A phenylalanine sits among the helices of our target, a cAMP phosphodiesterase from Synechococcales (perhaps just one domain), with nonpolar and charged side chains around it. Our binder is a nanobody, numbered sequentially along its chain rather than by antibody convention. Every structure and binding effect here is computed, not measured.

Target: MVPVVMARDATDSKSASNDDIFLYSGIGSSYVCNARAAGIEFPKAVGIAAATYVQVLNGRHGGQVASAGNEKLSNEQLFAGAEFQVITGALQYCPKDVPTDVKSRVEEAIKRTKQKASE

Starting nanobody: EVQLVESGGGLVQPGGSLRLSCTASGMNYFLAETGWYRQAPGNQRELAATITNNGGTNYADSVKGRFTISRDKNTVYLQMNSLKPEDTAVYYCHLEIIRLLSDNPDYWGQGTQVTVSS

The two are predicted to dock like this:
């Protein structure tokens, strides 16, 4: 993906940029893979990673994500996005550590709500 | 807390048209299915139309060909054409957030009245 110079609006400096989101989701996914290698159960590893991600979004960015319109998002909205990103990242980085039923759930979710960005 | 902001209801003559809209912040940040349900007095709430992030649509048989659901960023629209008295109901915007490790939470708007009468 080529960075978009106009991805940030100067009036929205608080909102998490696409670069911020990429960094945070990568850290969260890496944490899950490390936690799984250390024997932590997948739901717990994801819960911790996603909650941490949400805390960063709230603390540094006021719950605002530039790609989502810069309005404050609820914790439920933030966690839903963080959970999806962290799990799909774990599928990419450490697929053997992701339970089979979770892989199936991701496939069903993608089928139901297919994202254009995957092109 | 997720807030759904609805508009577009009102009184219209048979054969007329109305366009409902529903806005929720961050719809494109998380996986979701959105849509419209309706409830006439004395009846159960029933599906009218749904739309997914990838643009897939689903319609109740009673509205096919007359209603069109669409999405533009954070706003979902229901274009209602060729309205009939039987379409009179409170229309509710519905948002279901898709979760991977738990049950999907869902949210409802406050409802907007649509009345089709002479």
């Amino acid at each position: 993906m080529v960075p978009v110079v106009m991805a940030r609006d100067a009036t929205d400096s608080k909102s998490a940029s696409n670069d911020d989101i990429f960094l945070y989701s990568g850290i969260g996914s890496s944490y899950v893979c490390n936690a799984r290698a250390a024997g932590i159960e997948f739901p717990k590893a994801v819960g911790i990673a996603a909650a941490t991600y949400v805390q960063v979004l709230n603390g540094r960015h006021g719950g605002q994500v530039a790609s989502a319109g810069n309005e404050k998002l609820s914790n439920e909205q933030l966690f839903a996005g963080a959970e999806f990103q962290v799990i799909t990242g774990a599928l990419q980085y450490c697929p053997k550590d992701v339970p089979t039923d979770v892989k199936s759930r991701v496939e069903e979710a993608i089928k139901r709500t297919k994202q254009k960005a995957s092109e | 807390e997720v807030q759904l902001v609805e508009s577009g209801g009102g009184l219209v003559q048979p054969g007329g048209s109305l366009r409902l809209s529903c806005t929720a912040s961050g719809m494109n940040y998380f996986l979701a299915e959105t849509g419209w349900y309706r409830q006439a007095p004395g009846n159960q709430r029933e599906l009218a139309a749904t739309i997914t992030n990838n643009g897939g649509t689903n319609y109740a048989d009673s509205v096919k060909g007359r209603f069109t659901i669409s999405r533009d960023k954070n706003t979902v629209y229901l274009q209602m054409n060729s309205l009939k008295p039987e379409d009179t109901a409170v229309y509710y915007c519905h948002l279901e957030i898709i979760r991977l490790l738990s049950d999907n939470p869902d949210y409802w708007g406050q409802g907007t009245q649509v009345t089709v009468s002479s």

That phenylalanine is the target's Phe84, and the binder's loops CDR1 and CDR3 both touch it. Each trial modifies the best design so far and is compared with it.

Q: What happens with G26P in CDR1 and E96D in CDR3?

A: The pair is predicted to destabilize the complex. Proline adds packing on the target's Leu73 and Gln77, but the shorter aspartate loses glutamate's salt bridge to target Arg112, a plausible cost.

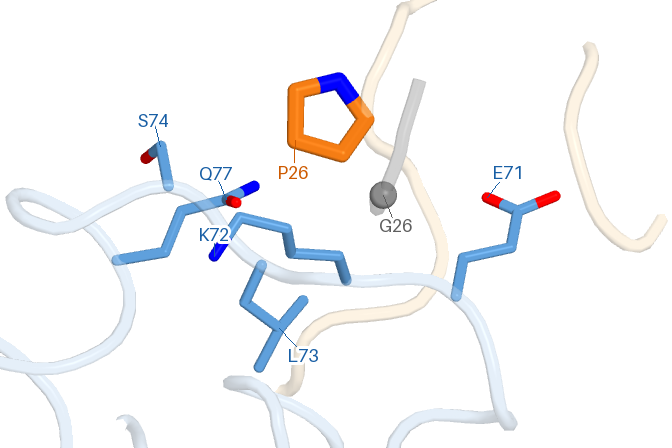
G26P near target Leu73 and Gln77, with the old binder overlaid on the new pose (old side chain gray, new orange, target residues blue). Each close-up shows one of several predicted models, with close polar atoms joined by dashes; a bond that most other predictions lack is treated as absent in the text.

Q: What about E96W and I97F, both in CDR3?

A: Predicted affinity falls sharply, with no reliable pose to inspect. Tryptophan cannot replace the salt bridge to target Arg112, and the binder's Ile97 only grazed target Ala80, so lost charge or added bulk could be responsible.

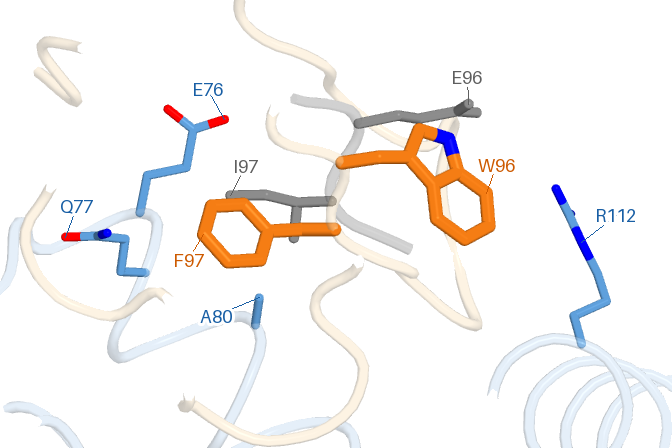
E96W and I97F with target Glu76, Gln77, Ala80 and Arg112.

Q: Suppose CDR3 takes L100N and Y107N?

A: The predicted loss is large and the pose uncertain. The binder's Leu100 packed against the target's Phe84, Ile87, Arg105 and Val106, while its Tyr107 hardly reached target Glu76. A polar amide in that mostly greasy patch is the likelier problem.

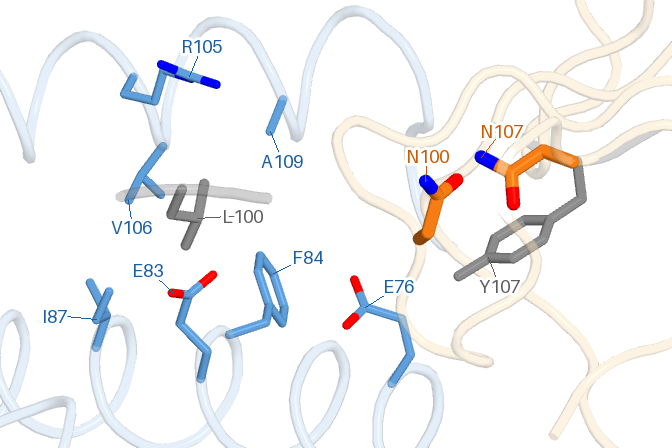
L100N and Y107N overlaid on the earlier pose, with target Glu76, Phe84, Ile87 and Val106.

Q: How do N104Q and Y107H fare in CDR3?

A: They bring a predicted loss. Glutamine, like asparagine before it, only brushes the target. Histidine gains a hydrogen bond to target Glu76, but contacts elsewhere with target Ser67 and Val102 disappear. A new bond need not mean a net gain.

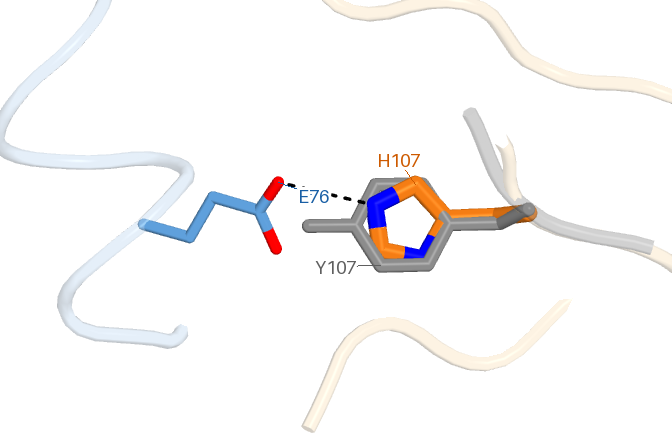
Y107H beside target Glu76.

Q: What does L101V do alone in CDR3?

A: Predicted affinity falls. Leucine reached the target's Val46, Glu83, Ile87 and Val102, whereas valine keeps only Glu83. It is probably too short to fill this hydrophobic pocket.

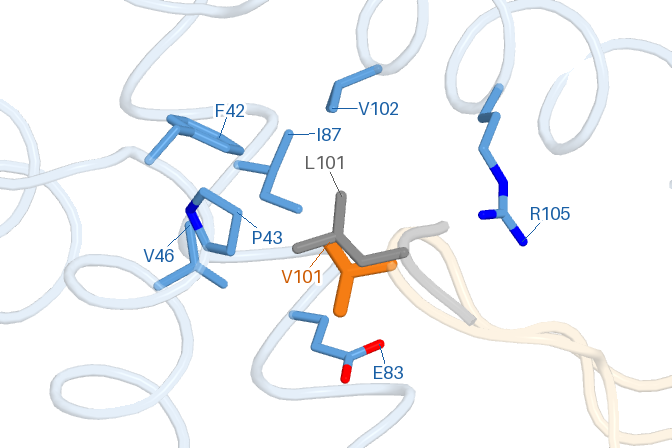
L101V with target Val46, Glu83, Ile87 and Val102.

Q: And Y107K alone?

A: This replacement is predicted to stabilize the complex, and we keep it. Tyrosine scarcely touched target Glu76, and lysine makes no persistent contact. Attraction to that nearby acid may help, but the contacts do not explain the result.

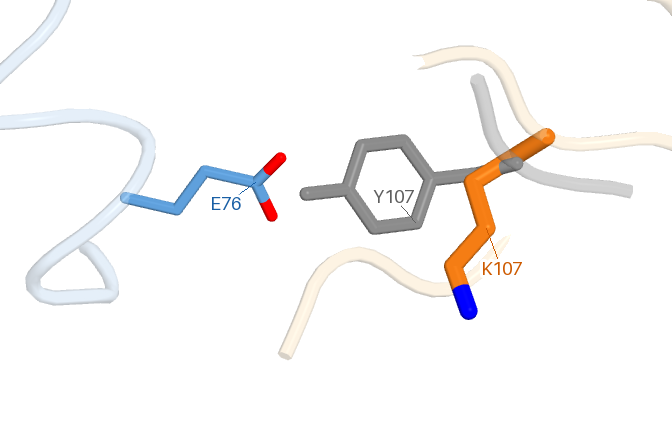
Y107K and target Glu76.

Q: What follows from Y29L in CDR1 with T52E in CDR2?

A: A large predicted loss. Tyrosine lay against the target's Val65, Leu73, Gln77, Leu78 and Gly81, while leucine finds no stable contact. Glutamate gives up threonine's packing on target Thr113, and the pose shifts. The ring may have been an anchor, though either replacement could contribute.

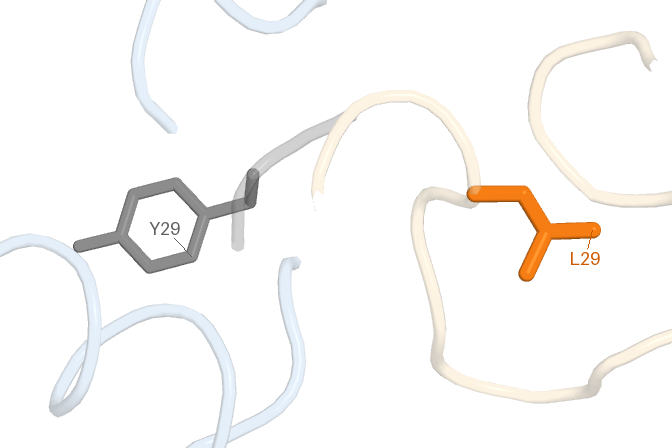
Y29L with the old binder overlaid on the new pose, and no target residue close enough to draw.

Q: Where do N28Q and L31I take CDR1?

A: They are predicted to destabilize the complex. Glutamine preserves the hydrogen bond to target Ser67's backbone and adds packing. Isoleucine keeps target Phe84 but loses Ala109 and Thr113, suggesting that leucine's shape fits better.

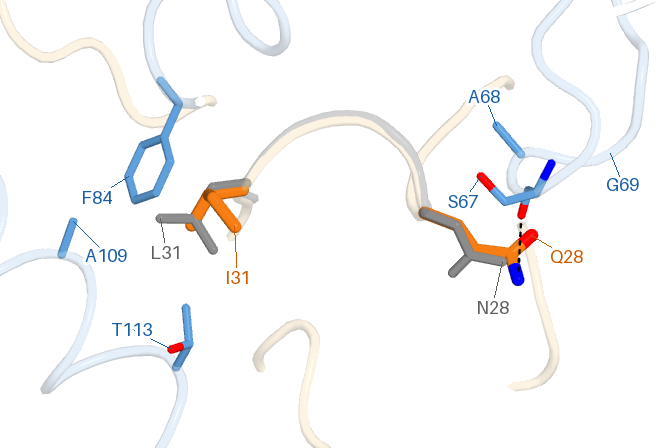
L31I and N28Q with target Ser67, Ala68, Phe84, Ala109 and Thr113.

Q: What if CDR1 has N28D and Y29F?

A: Predicted affinity rises, and both are carried forward. Aspartate loses the hydrogen bond to target Ser67. Phenylalanine keeps most of tyrosine's packing and adds target Leu57, so a ring without the hydroxyl may better suit this nonpolar hollow.

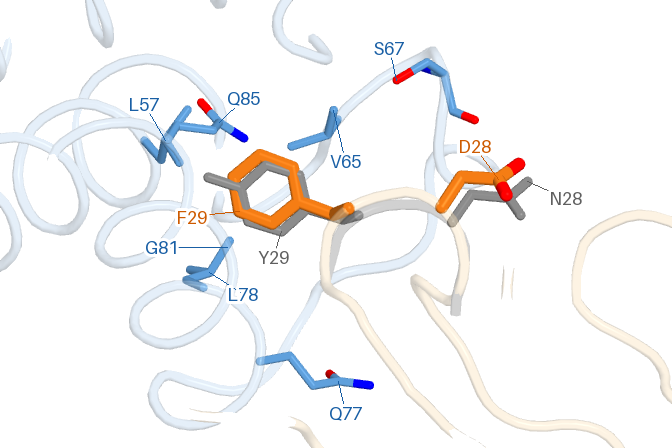
Y29F and N28D with target Leu57, Val65, Ser67, Leu78 and Gly81.

Q: What comes of D28I in CDR1 and R99K in CDR3?

A: Predicted affinity drops steeply. Isoleucine gains packing on the target's Ser67 and Ala68. Lysine keeps target Ala80 but loses arginine's packing on Phe79, salt bridge to Glu83 and backbone hydrogen bond to Arg105. Positive charge alone seems insufficient here.

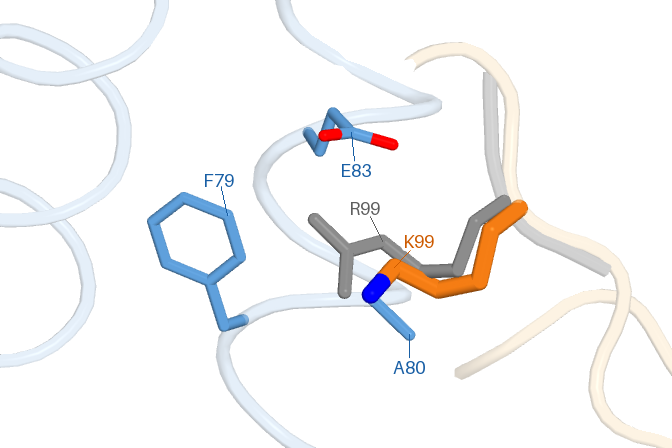
R99K with target Phe79, Ala80 and Glu83.

Q: How about N54G in CDR2 with P105I in CDR3?

A: This is a predicted gain, and the pair joins the best design so far. Asparagine packed on target Lys114; now the binder's Gly54 and Asn53 both form backbone hydrogen bonds with target Thr113's backbone. Glycine may let the loop approach more closely. Isoleucine packs on target Glu76 as proline did, and could share the credit.

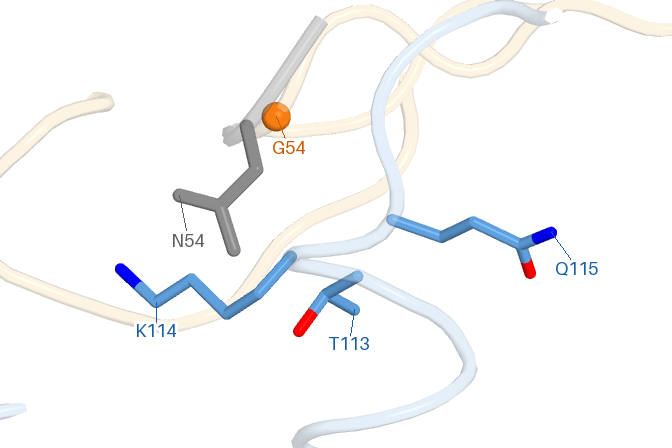
N54G with target Thr113, Lys114 and Gln115.

Q: What is the effect of G54L in CDR2 and N104S in CDR3?

A: They are predicted to destabilize the complex greatly. Leucine packs on the target's Thr113 and Lys114, but the backbone bonds from binder positions 53 and 54 vanish. Serine also loses asparagine's current hydrogen bond to target Arg105. The new packing apparently cannot compensate.

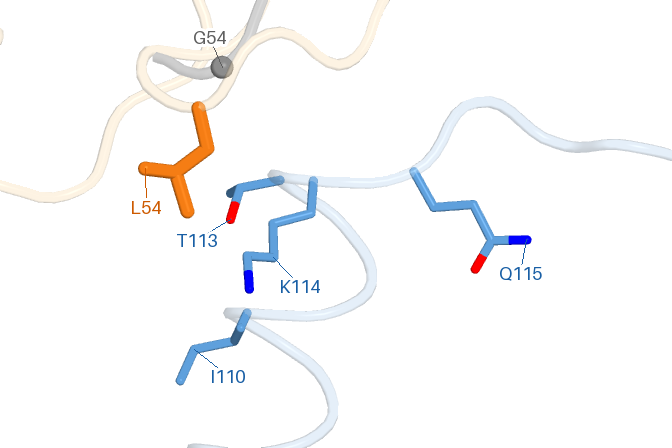
G54L with target Ile110, Thr113, Lys114 and Gln115.

Q: Suppose CDR3 carries I98M and L101Y?

A: The predicted loss is large. Binder position 98 is marginal before and after. Leucine at 101 nestled among the target's Phe42, Pro43, Val46, Ile87 and Val102; tyrosine retains only Pro43, and the pose moves. Valine seemed too small here, and tyrosine may be too bulky.

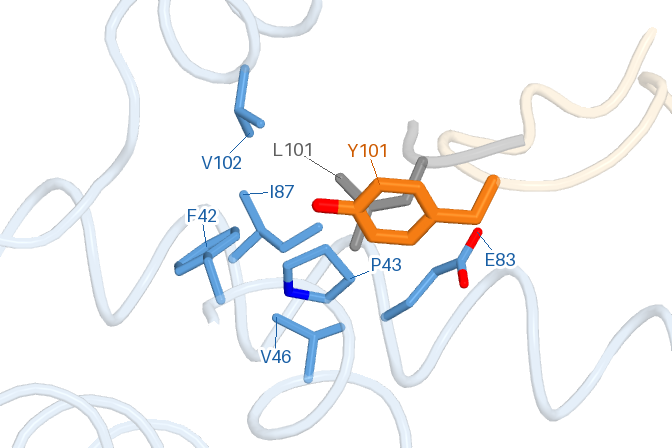
L101Y with target Phe42, Pro43, Val46, Ile87 and Val102.

Q: What do G54F in CDR2 and L100E in CDR3 do?

A: Predicted affinity falls a long way, and no trustworthy pose emerges. Glutamate would put a charge where leucine packed on target Phe84 and Ile87, close to acidic Glu83. Phenylalanine could also disrupt glycine's backbone pairing with target Thr113.

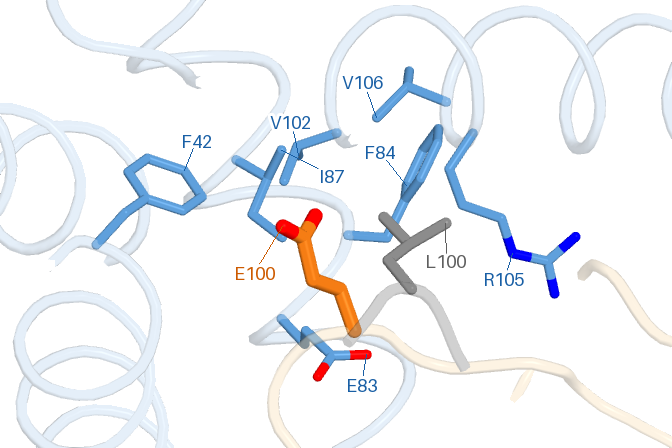
L100E overlaid on the earlier pose, with target Glu83, Phe84, Ile87 and Val106.

Q: And N53P with G54D in CDR2?

A: They give a predicted loss. Both positions lose their backbone bonds to target Thr113. Proline has no amide hydrogen to donate, and aspartate is less flexible than glycine, so either might upset the turn.

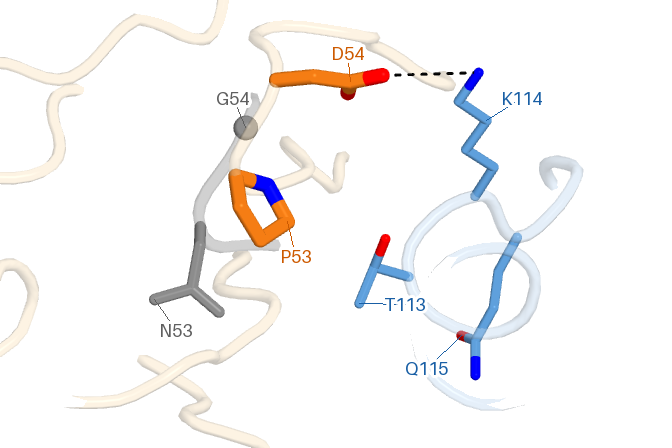
G54D and N53P with target Thr113, Lys114 and Gln115.

Q: What happens with D28L in CDR1 and I105M in CDR3?

A: There is a large predicted loss, without a dependable pose. Aspartate only skimmed target Ser67, and isoleucine packed on target Glu76. These modest contacts do not account for so big a drop.

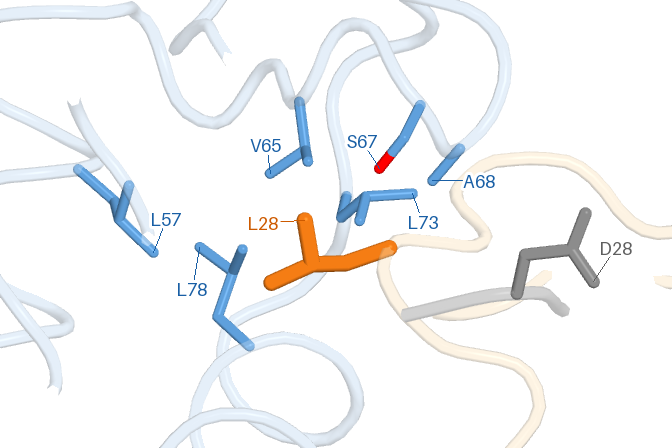
D28L overlaid on the earlier pose, with target Val65, Ser67, Ala68 and Leu73.

Q: How do A32S and T34I fare in CDR1?

A: Predicted affinity rises, and both stay. Serine, like alanine, hardly meets target Thr113, and neither residue at binder position 34 makes lasting contact. They might support the loop's shape, but the contacts offer no explanation.

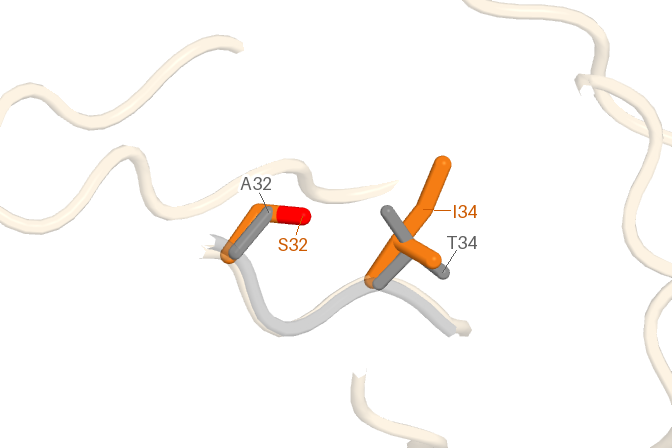
A32S and T34I, with no target residue near enough to draw.

The best design overall carries N28D, Y29F, A32S, T34I, N54G, P105I and Y107K. Its predicted affinity is far above the starting nanobody's, and its interface is modelled with confidence.

Final nanobody: EVQLVESGGGLVQPGGSLRLSCTASGMDFFLSEIGWYRQAPGNQRELAATITNGGGTNYADSVKGRFTISRDKNTVYLQMNSLKPEDTAVYYCHLEIIRLLSDNIDKWGQGTQVTVSS

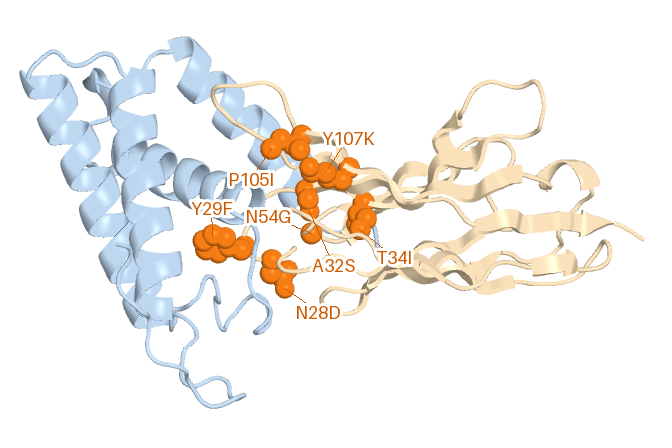
The final complex, with the target pale blue, the binder pale orange and side chains that differ from the start as orange spheres.

What does this target want? The predictions favor closely fitting hydrophobic side chains: phenylalanine at binder position 29 against target Leu57, Val65 and Leu78, leucines at 31 and 100 against target Phe84, and leucine at 101 in the pocket around target Val46 and Ile87.

They also favor complementary charges: binder Glu96 for target Arg112, binder Arg99 for target Glu83, and binder Lys107, which forms a salt bridge with target Glu76 in the final model. In CDR2, they favor Asn53 and Gly54 pairing with the backbone of target Thr113.

On the binder, they argue against polar residues at 100, smaller or bulkier ones at 101, losing the ring at 29, adding a side chain at 54, and shortening Glu96 or Arg99 even with the charge preserved. Only L101V and Y107K are tested alone, so the other preferences remain inferences from paired replacements.